Interviewer: The target is a bacterial methyltransferase domain-containing protein, with this sequence: MATLEFGEEGARQVERTYATPDVVAQRAQVLALLAPQAGERVLDIGSGPGYLAESIADAVGPTGAVHGLDPSEAMNALAKARCTSRPWVHIQ

The starting nanobody, numbered sequentially along its chain, is: EVQLQESGGGLVQAGGSLRLSCAASGSISSDANMGWYRQAPGKQREVVAVINSEGTTWYVDSVKGRFTISRDNAKNTVYLQMNSLKPEDTAVYYCNVKPPSIFEPDEWGKGTLVTVSS

The predicted pose of the binder on its target:
Amino acid sequence: MATLEFGEEGARQVERTYATPDVVAQRAQVLALLAPQAGERVLDIGSGPGYLAESIADAVGPTGAVHGLDPSEAMNALAKARCTSRPWVHIQ
Amino acid sequence: EVQLQESGGGLVQAGGSLRLSCAASGSISSDANMGWYRQAPGKQREVVAVINSEGTTWYVDSVKGRFTISRDNAKNTVYLQMNSLKPEDTAVYYCNVKPPSIFEPDEWGKGTLVTVSS
């Protein structure tokens, strides 16, 4: 079932779910398969609260780029906050 | 076509300061990232600092607290204020513009030499 969006509180609850051990392990598996390299430019569709975008951003580094796309304004606000120290991350 | 012109390099004593400028000719997207790289003799080019269109900055650890990147979007110009210079900062400094599209290549300046004497 897709995330049920009902504002900032709902978005924070989804964010907490993304930090659970099972979801962290899933994200690690995705990251290992994607294998982003320094300097690469990556598009992250459905970036949600930005956990995957953050990991990709650290792997590609300041010479690369990450573009995160999510239709939810509440998710994008969380992702922007999570990625705020990385000017090569663009959340929309 | 965008052309980048660096200025402000030169010879300076350790502990001194220099300010580099890089003006872009032609049209640059307001969303482009700008940055400074450097290449010391016998070494690979390394990123020094990056700034996005919103003013968020990143610095390599070796220059934090000493260098400041800034940009003037109206003039399509990026700056690097370099304070407390050390001999290990000696390098050719290159301006970089990274377009917002992943399908467009970076633009690079021709470089300006900074020499820091002990």

Designer: All structures and binding effects here are computed, not measured.

Interviewer: What does N33V/W58P do?

Designer: Predicted binding is far weaker, with no reliable pose. In the starting binder, N33 in CDR1 hydrogen-bonds to the backbone of target P87, while W58 in CDR2 rests against target P62, P87 and W88. Valine's side chain cannot hydrogen-bond and proline lacks the broad ring, so either could be responsible.

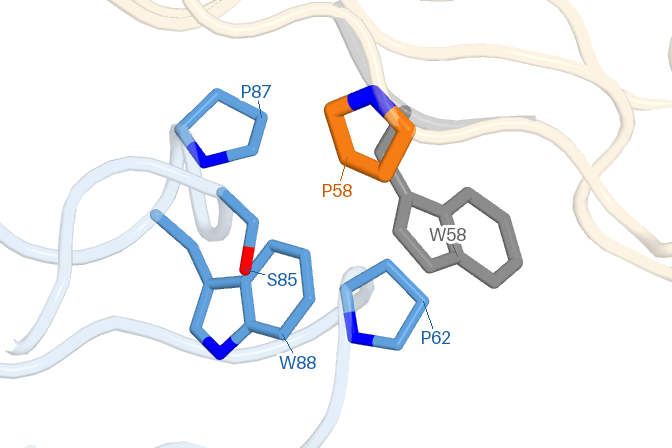
W58P on the earlier pose beside target P62, P87 and W88, with the old side chain gray, the new orange and target residues blue. The close-ups each come from a single predicted structure, whose polar contacts are dashed; the description keeps to bonds found in a majority of the models.

Interviewer: And N52I, in CDR2?

Designer: The calculation strongly disfavors it and finds no convincing placement. The binder's N52 lies against target P87. Isoleucine is branched and nonpolar, so this spot may need asparagine's shape or polarity.

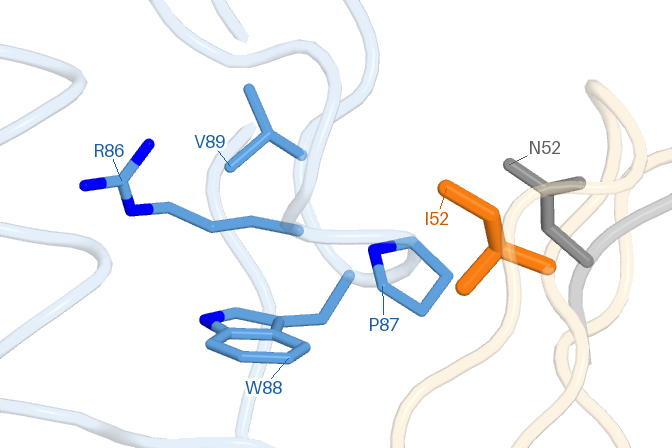
N52I on the earlier pose, near target P87 and W88.

Interviewer: How about V50K/P100K?

Designer: We expect a much weaker binder, and the pose becomes uncertain. The binder's V50 touches target P87, and P100 in CDR3 makes a backbone hydrogen bond to target H67. Burying lysine's charge could be costly, but the two effects can't be separated.

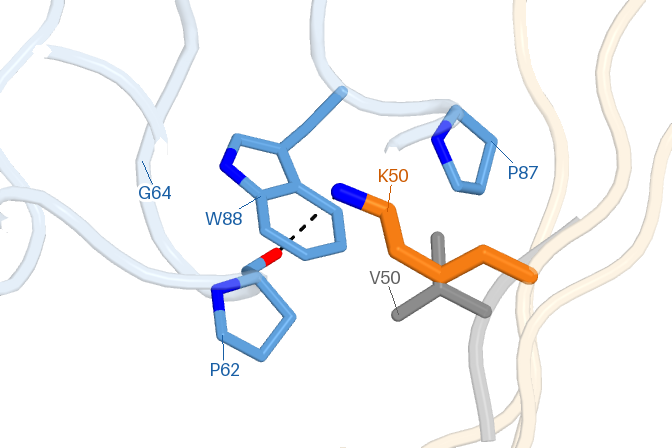
V50K with target P62, P87 and W88.

Interviewer: What about V50S?

Designer: Predicted binding is weaker. Serine still reaches target P87, but the binder's T56 loses contact with it. A smaller, polar side chain probably fits the proline's hydrocarbon ring less well.

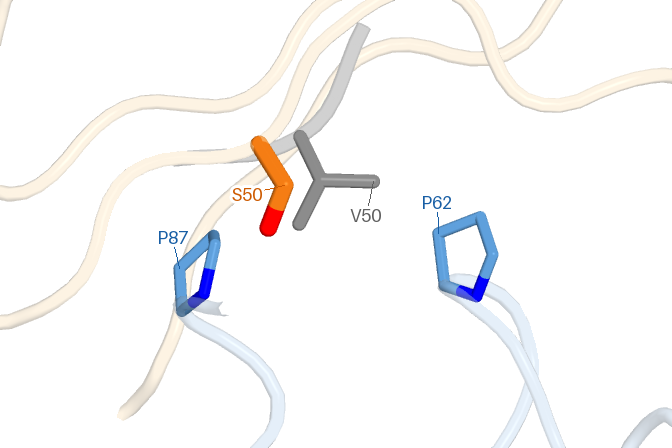
V50S with target P62 and P87.

Interviewer: What comes of T57A/K98E?

Designer: The pair is disfavored by the calculation. In CDR3, glutamate turns a like-charge encounter with target R41 into a salt bridge, but gives up lysine's hydrogen bond to the backbone of target T63. Binder position 57 stays marginal, and its neighbor T56 leaves target P87. The new charge pairing apparently doesn't cover those losses.

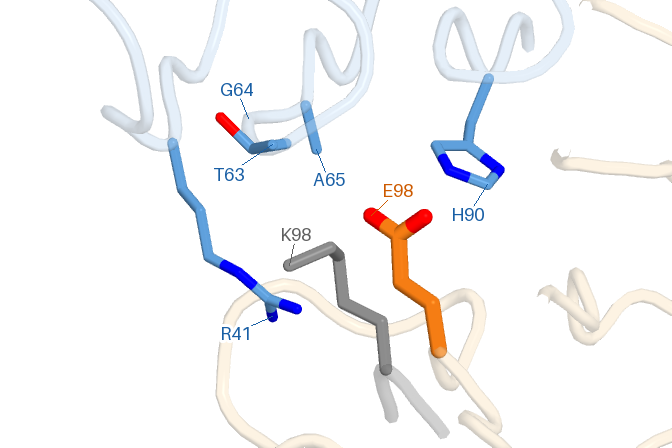
K98E with target R41, T63 and G64.

Interviewer: Next is T56K/W58Y, both in CDR2.

Designer: Predicted binding is much weaker, with no dependable pose. Both original residues touch target P87, so the pair puts a charge and a smaller ring beside the same proline.

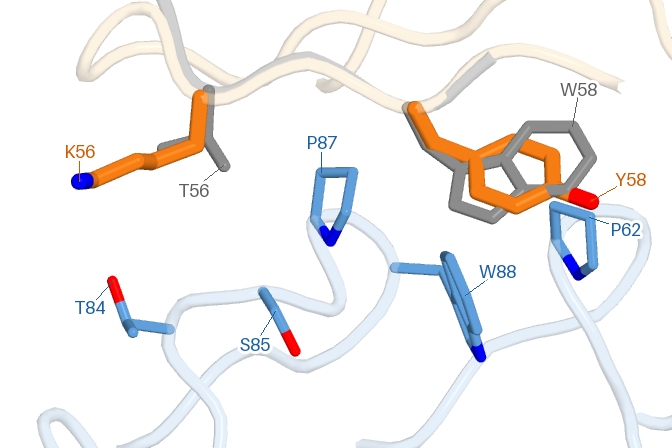
W58Y/T56K with target P62, P87 and W88.

Interviewer: What happens with T57G?

Designer: Predicted binding is essentially unchanged. The threonine only grazes target S85 and P87, and glycine still grazes P87, although the binder's V50 loses its contact there. This side chain seems to contribute little. We keep the starting sequence as the working design.

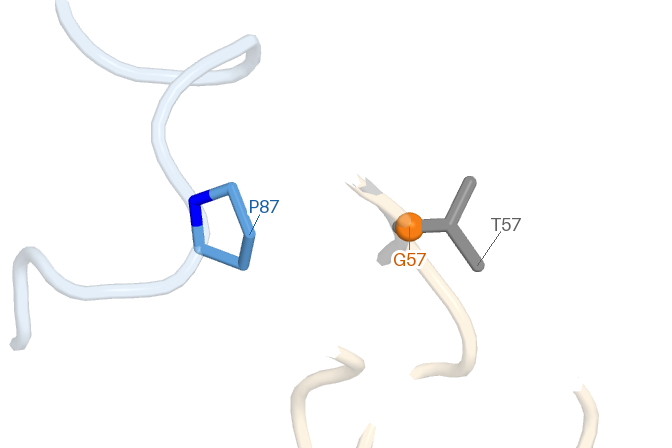
T57G with target P87.

Interviewer: And W58Y alone?

Designer: It is heavily disfavored by the calculation, again without a trustworthy pose. This mutation could therefore account for the T56K/W58Y result by itself. Tyrosine's single ring presumably cannot span target P62, P87 and W88 as tryptophan's two rings do.

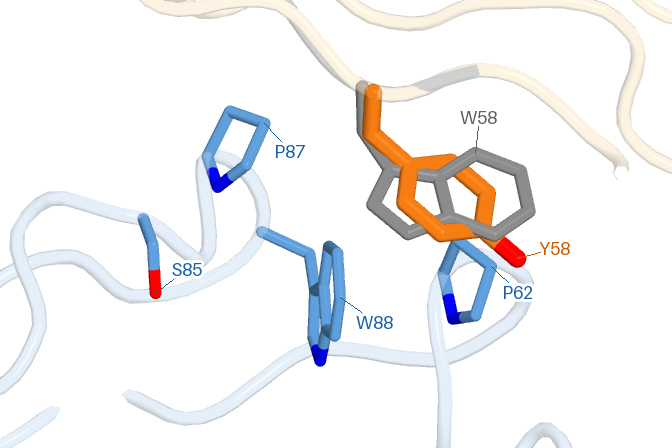
W58Y with target P62, P87 and W88.

Interviewer: What about N52V/I102T?

Designer: That is expected to be a far weaker binder, and no clear pose emerges. I102 in CDR3 lies against target R41 and hydrogen-bonds to it through the backbone. Valine at binder position 52 resembles the earlier isoleucine, making it a suspect, though threonine may contribute.

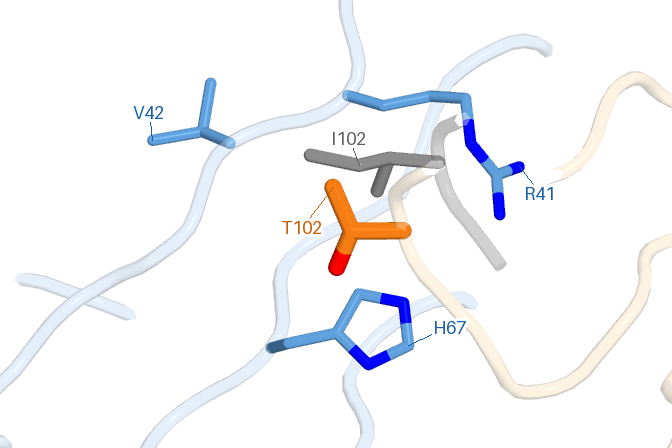
I102T with target R41, V42 and H67.

Interviewer: How does I102L/D106K fare?

Designer: Predicted binding is weaker. Leucine keeps both interactions with target R41 and adds contact with H67. Lysine at binder position 106, however, loses aspartate's salt bridge to R41. It hydrogen-bonds to the backbone of target T63 instead, and binder K98 gains a bond to that of G64. The missing bridge is the likelier cost.

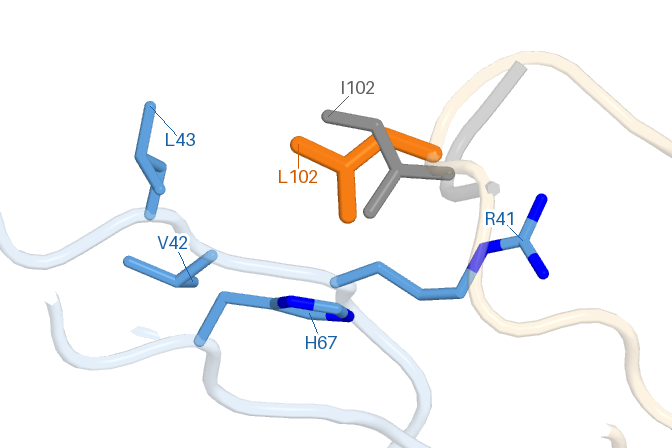
I102L with target R41, L43 and H67.

Interviewer: And P100L?

Designer: The calculation favors it, so it enters the working design. Proline's backbone hydrogen bond to target H67 gives way to leucine lying against both H67 and H90. The longer hydrophobic side chain probably helps by covering these histidines on the target's strands.

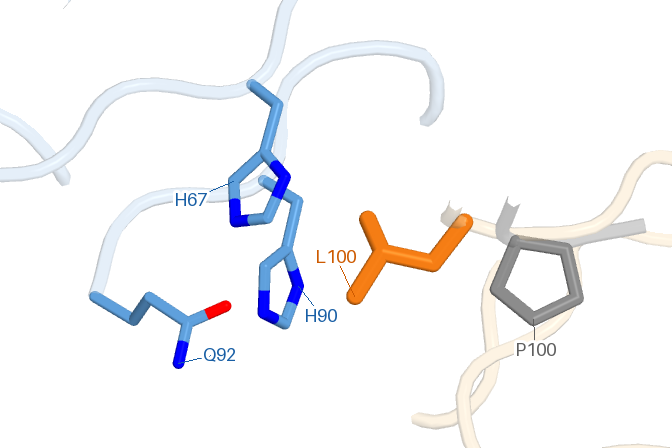
P100L with target H67, H90 and Q92.

Interviewer: On that background, what does W58I do?

Designer: Predicted binding is far weaker, and the pose is unresolved. Isoleucine is hydrophobic but lacks a flat face to lay across target P62, P87 and W88, suggesting that greasiness alone is insufficient.

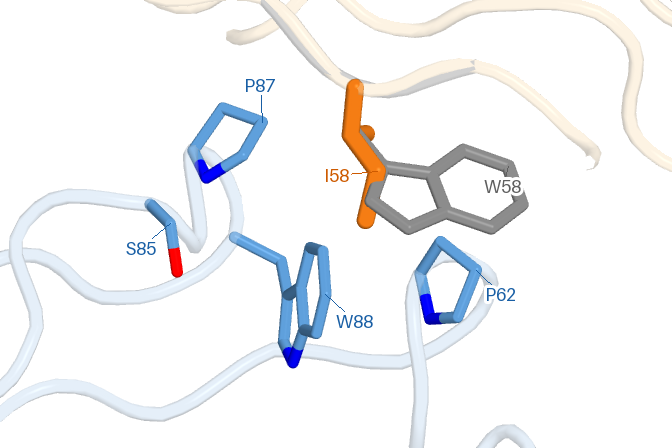
W58I on the earlier pose, near target P62, P87 and W88.

Interviewer: What about I51P/I102D?

Designer: We expect a much weaker binder, with no credible placement. The binder's I51 only brushes target P87, but proline could distort the strand carrying V50 and N52. Aspartate replaces a nonpolar contact with target R41 by a charge. Either could matter.

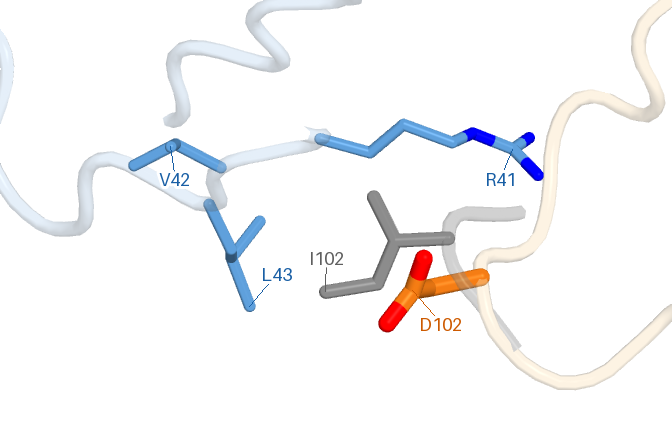
I102D on the earlier pose, near target R41, V42 and L43.

Interviewer: And I102L by itself?

Designer: Predicted binding is about the same, so isoleucine stays. Leucine reaches beyond target R41 to L43 and H67, and binder L100 gains a backbone hydrogen bond to H67, yet these additions bring no clear benefit. That also points toward D106K as the problem in the earlier pair.

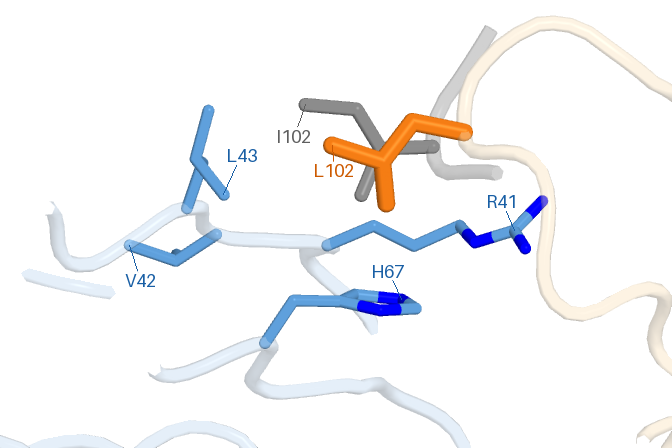
I102L with target R41, L43 and H67.

Interviewer: What does N52L/I102T give?

Designer: The calculation strongly disfavors it and cannot settle on a pose. The original residues touch target P87 and R41, respectively. Every nonpolar replacement for binder N52 has now fared alike, although only isoleucine appears alone, and threonine's share remains unknown.

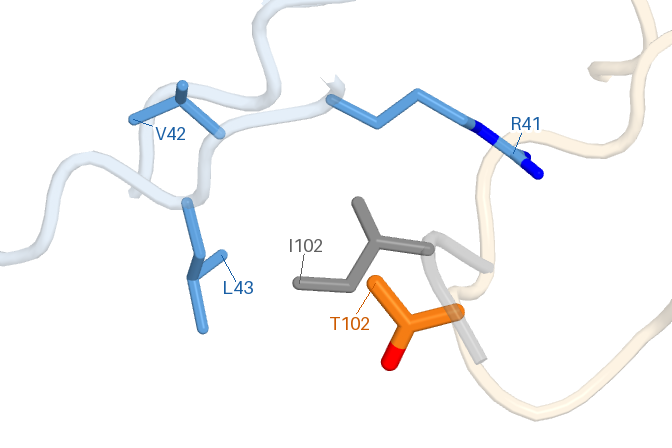
I102T on the earlier pose, near target R41, V42 and L43.

Interviewer: How about W58R?

Designer: Predicted binding is much weaker, with no reliable pose. Arginine is large, but its charge and flexibility seem poorly suited to the rings of target P62, P87 and W88.

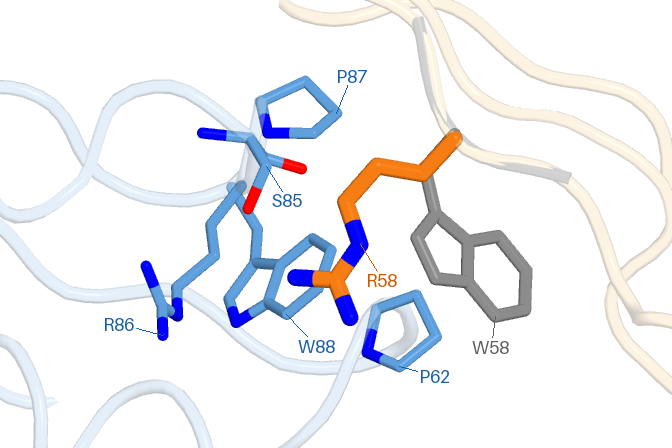
W58R on the earlier pose, near target P62, P87 and W88.

Interviewer: What happens with N33M/S101D?

Designer: This is expected to be a stronger binder, and both mutations join the working design. Methionine trades asparagine's hydrogen bond for packing against target P87 and W88, while binder N52 picks up a bond to P87's backbone. Aspartate makes no lasting target contact, and the backbone bonds from binder positions 99 and 101 to target R41 disappear. Methionine's nonpolar fit is a plausible explanation, but neither mutation is isolated.

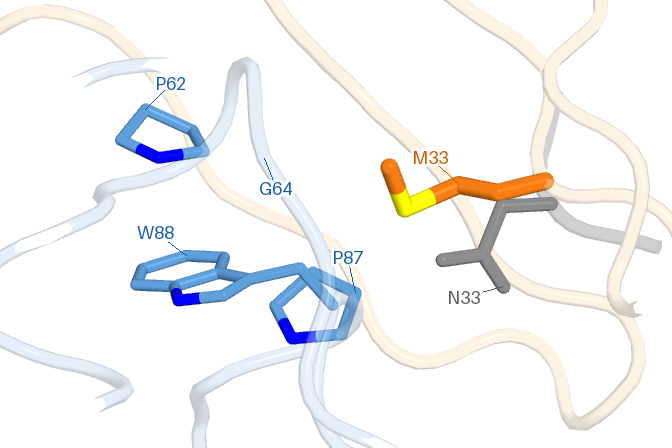
N33M with target P62, P87 and W88.

Interviewer: And P105M/D106R, in CDR3?

Designer: Predicted binding is far weaker. Proline only skims target R41, and methionine finds no steady partner. Arginine loses the salt bridge to R41, bonding to the backbone of target T63 instead. Binder K98 exchanges packing on target G64 for hydrogen bonds to the P62 and G64 backbones, and binder P99 regains its bond to R41. As with D106K, charge reversal is the likely cost, though losing proline's rigidity may add to it.

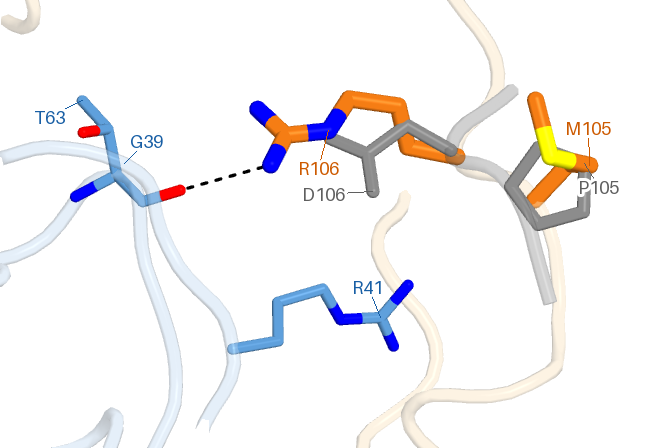
D106R/P105M with target G39, R41 and T63.

Interviewer: What about I102S?

Designer: It is favored by the calculation and carried forward. Isoleucine's packing on target R41 gives way to backbone hydrogen bonds from binder S102 and P99. Binder D31 now meets target H90, and L100 shifts from target H67 to W88, while binder N52 loses its hydrogen bond to P87. The small side chain may let CDR3 settle differently against the target's strand.

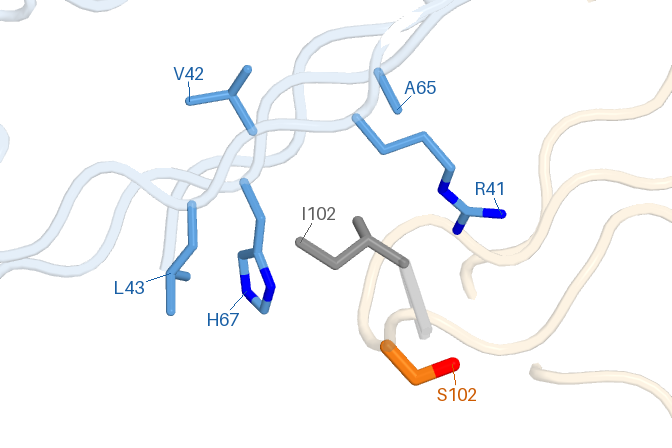
I102S with target R41, L43 and H67.

Interviewer: Which design comes out best overall?

Designer: The one carrying N33M/P100L/S101D/I102S, which has a confidently modelled interface and far stronger predicted binding than the start: EVQLQESGGGLVQAGGSLRLSCAASGSISSDAMMGWYRQAPGKQREVVAVINSEGTTWYVDSVKGRFTISRDNAKNTVYLQMNSLKPEDTAVYYCNVKPLDSFEPDEWGKGTLVTVSS

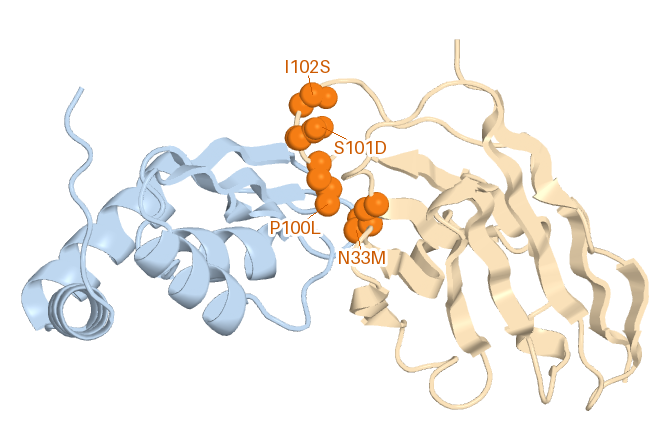
The final complex, with the target pale blue, the binder pale orange and side chains differing from the start as orange spheres.

Interviewer: What does this target want from a binder?

Designer: The predictions favor close packing around the target's loop residues P62, P87 and W88. On the binder, that means tryptophan at 58, valine at 50, asparagine at 52 and probably methionine at 33. Framework residues Y37 and V47 cover target T63, and K98 bonds to its backbone.

Along the target's strands, they favor a hydrophobic leucine at binder position 100 against H90, and a small serine at 102. Target R41 takes backbone hydrogen bonds from binder positions 99, 102 and 104, packing from F103 and a salt bridge from the acidic D106.

The calculations argue against replacing binder W58, making position 52 aliphatic or putting serine at 50. Positive charge at 106 also looks unfavorable, though it appears only in paired mutations. Extra contacts or a new salt bridge do not by themselves ensure stronger predicted binding.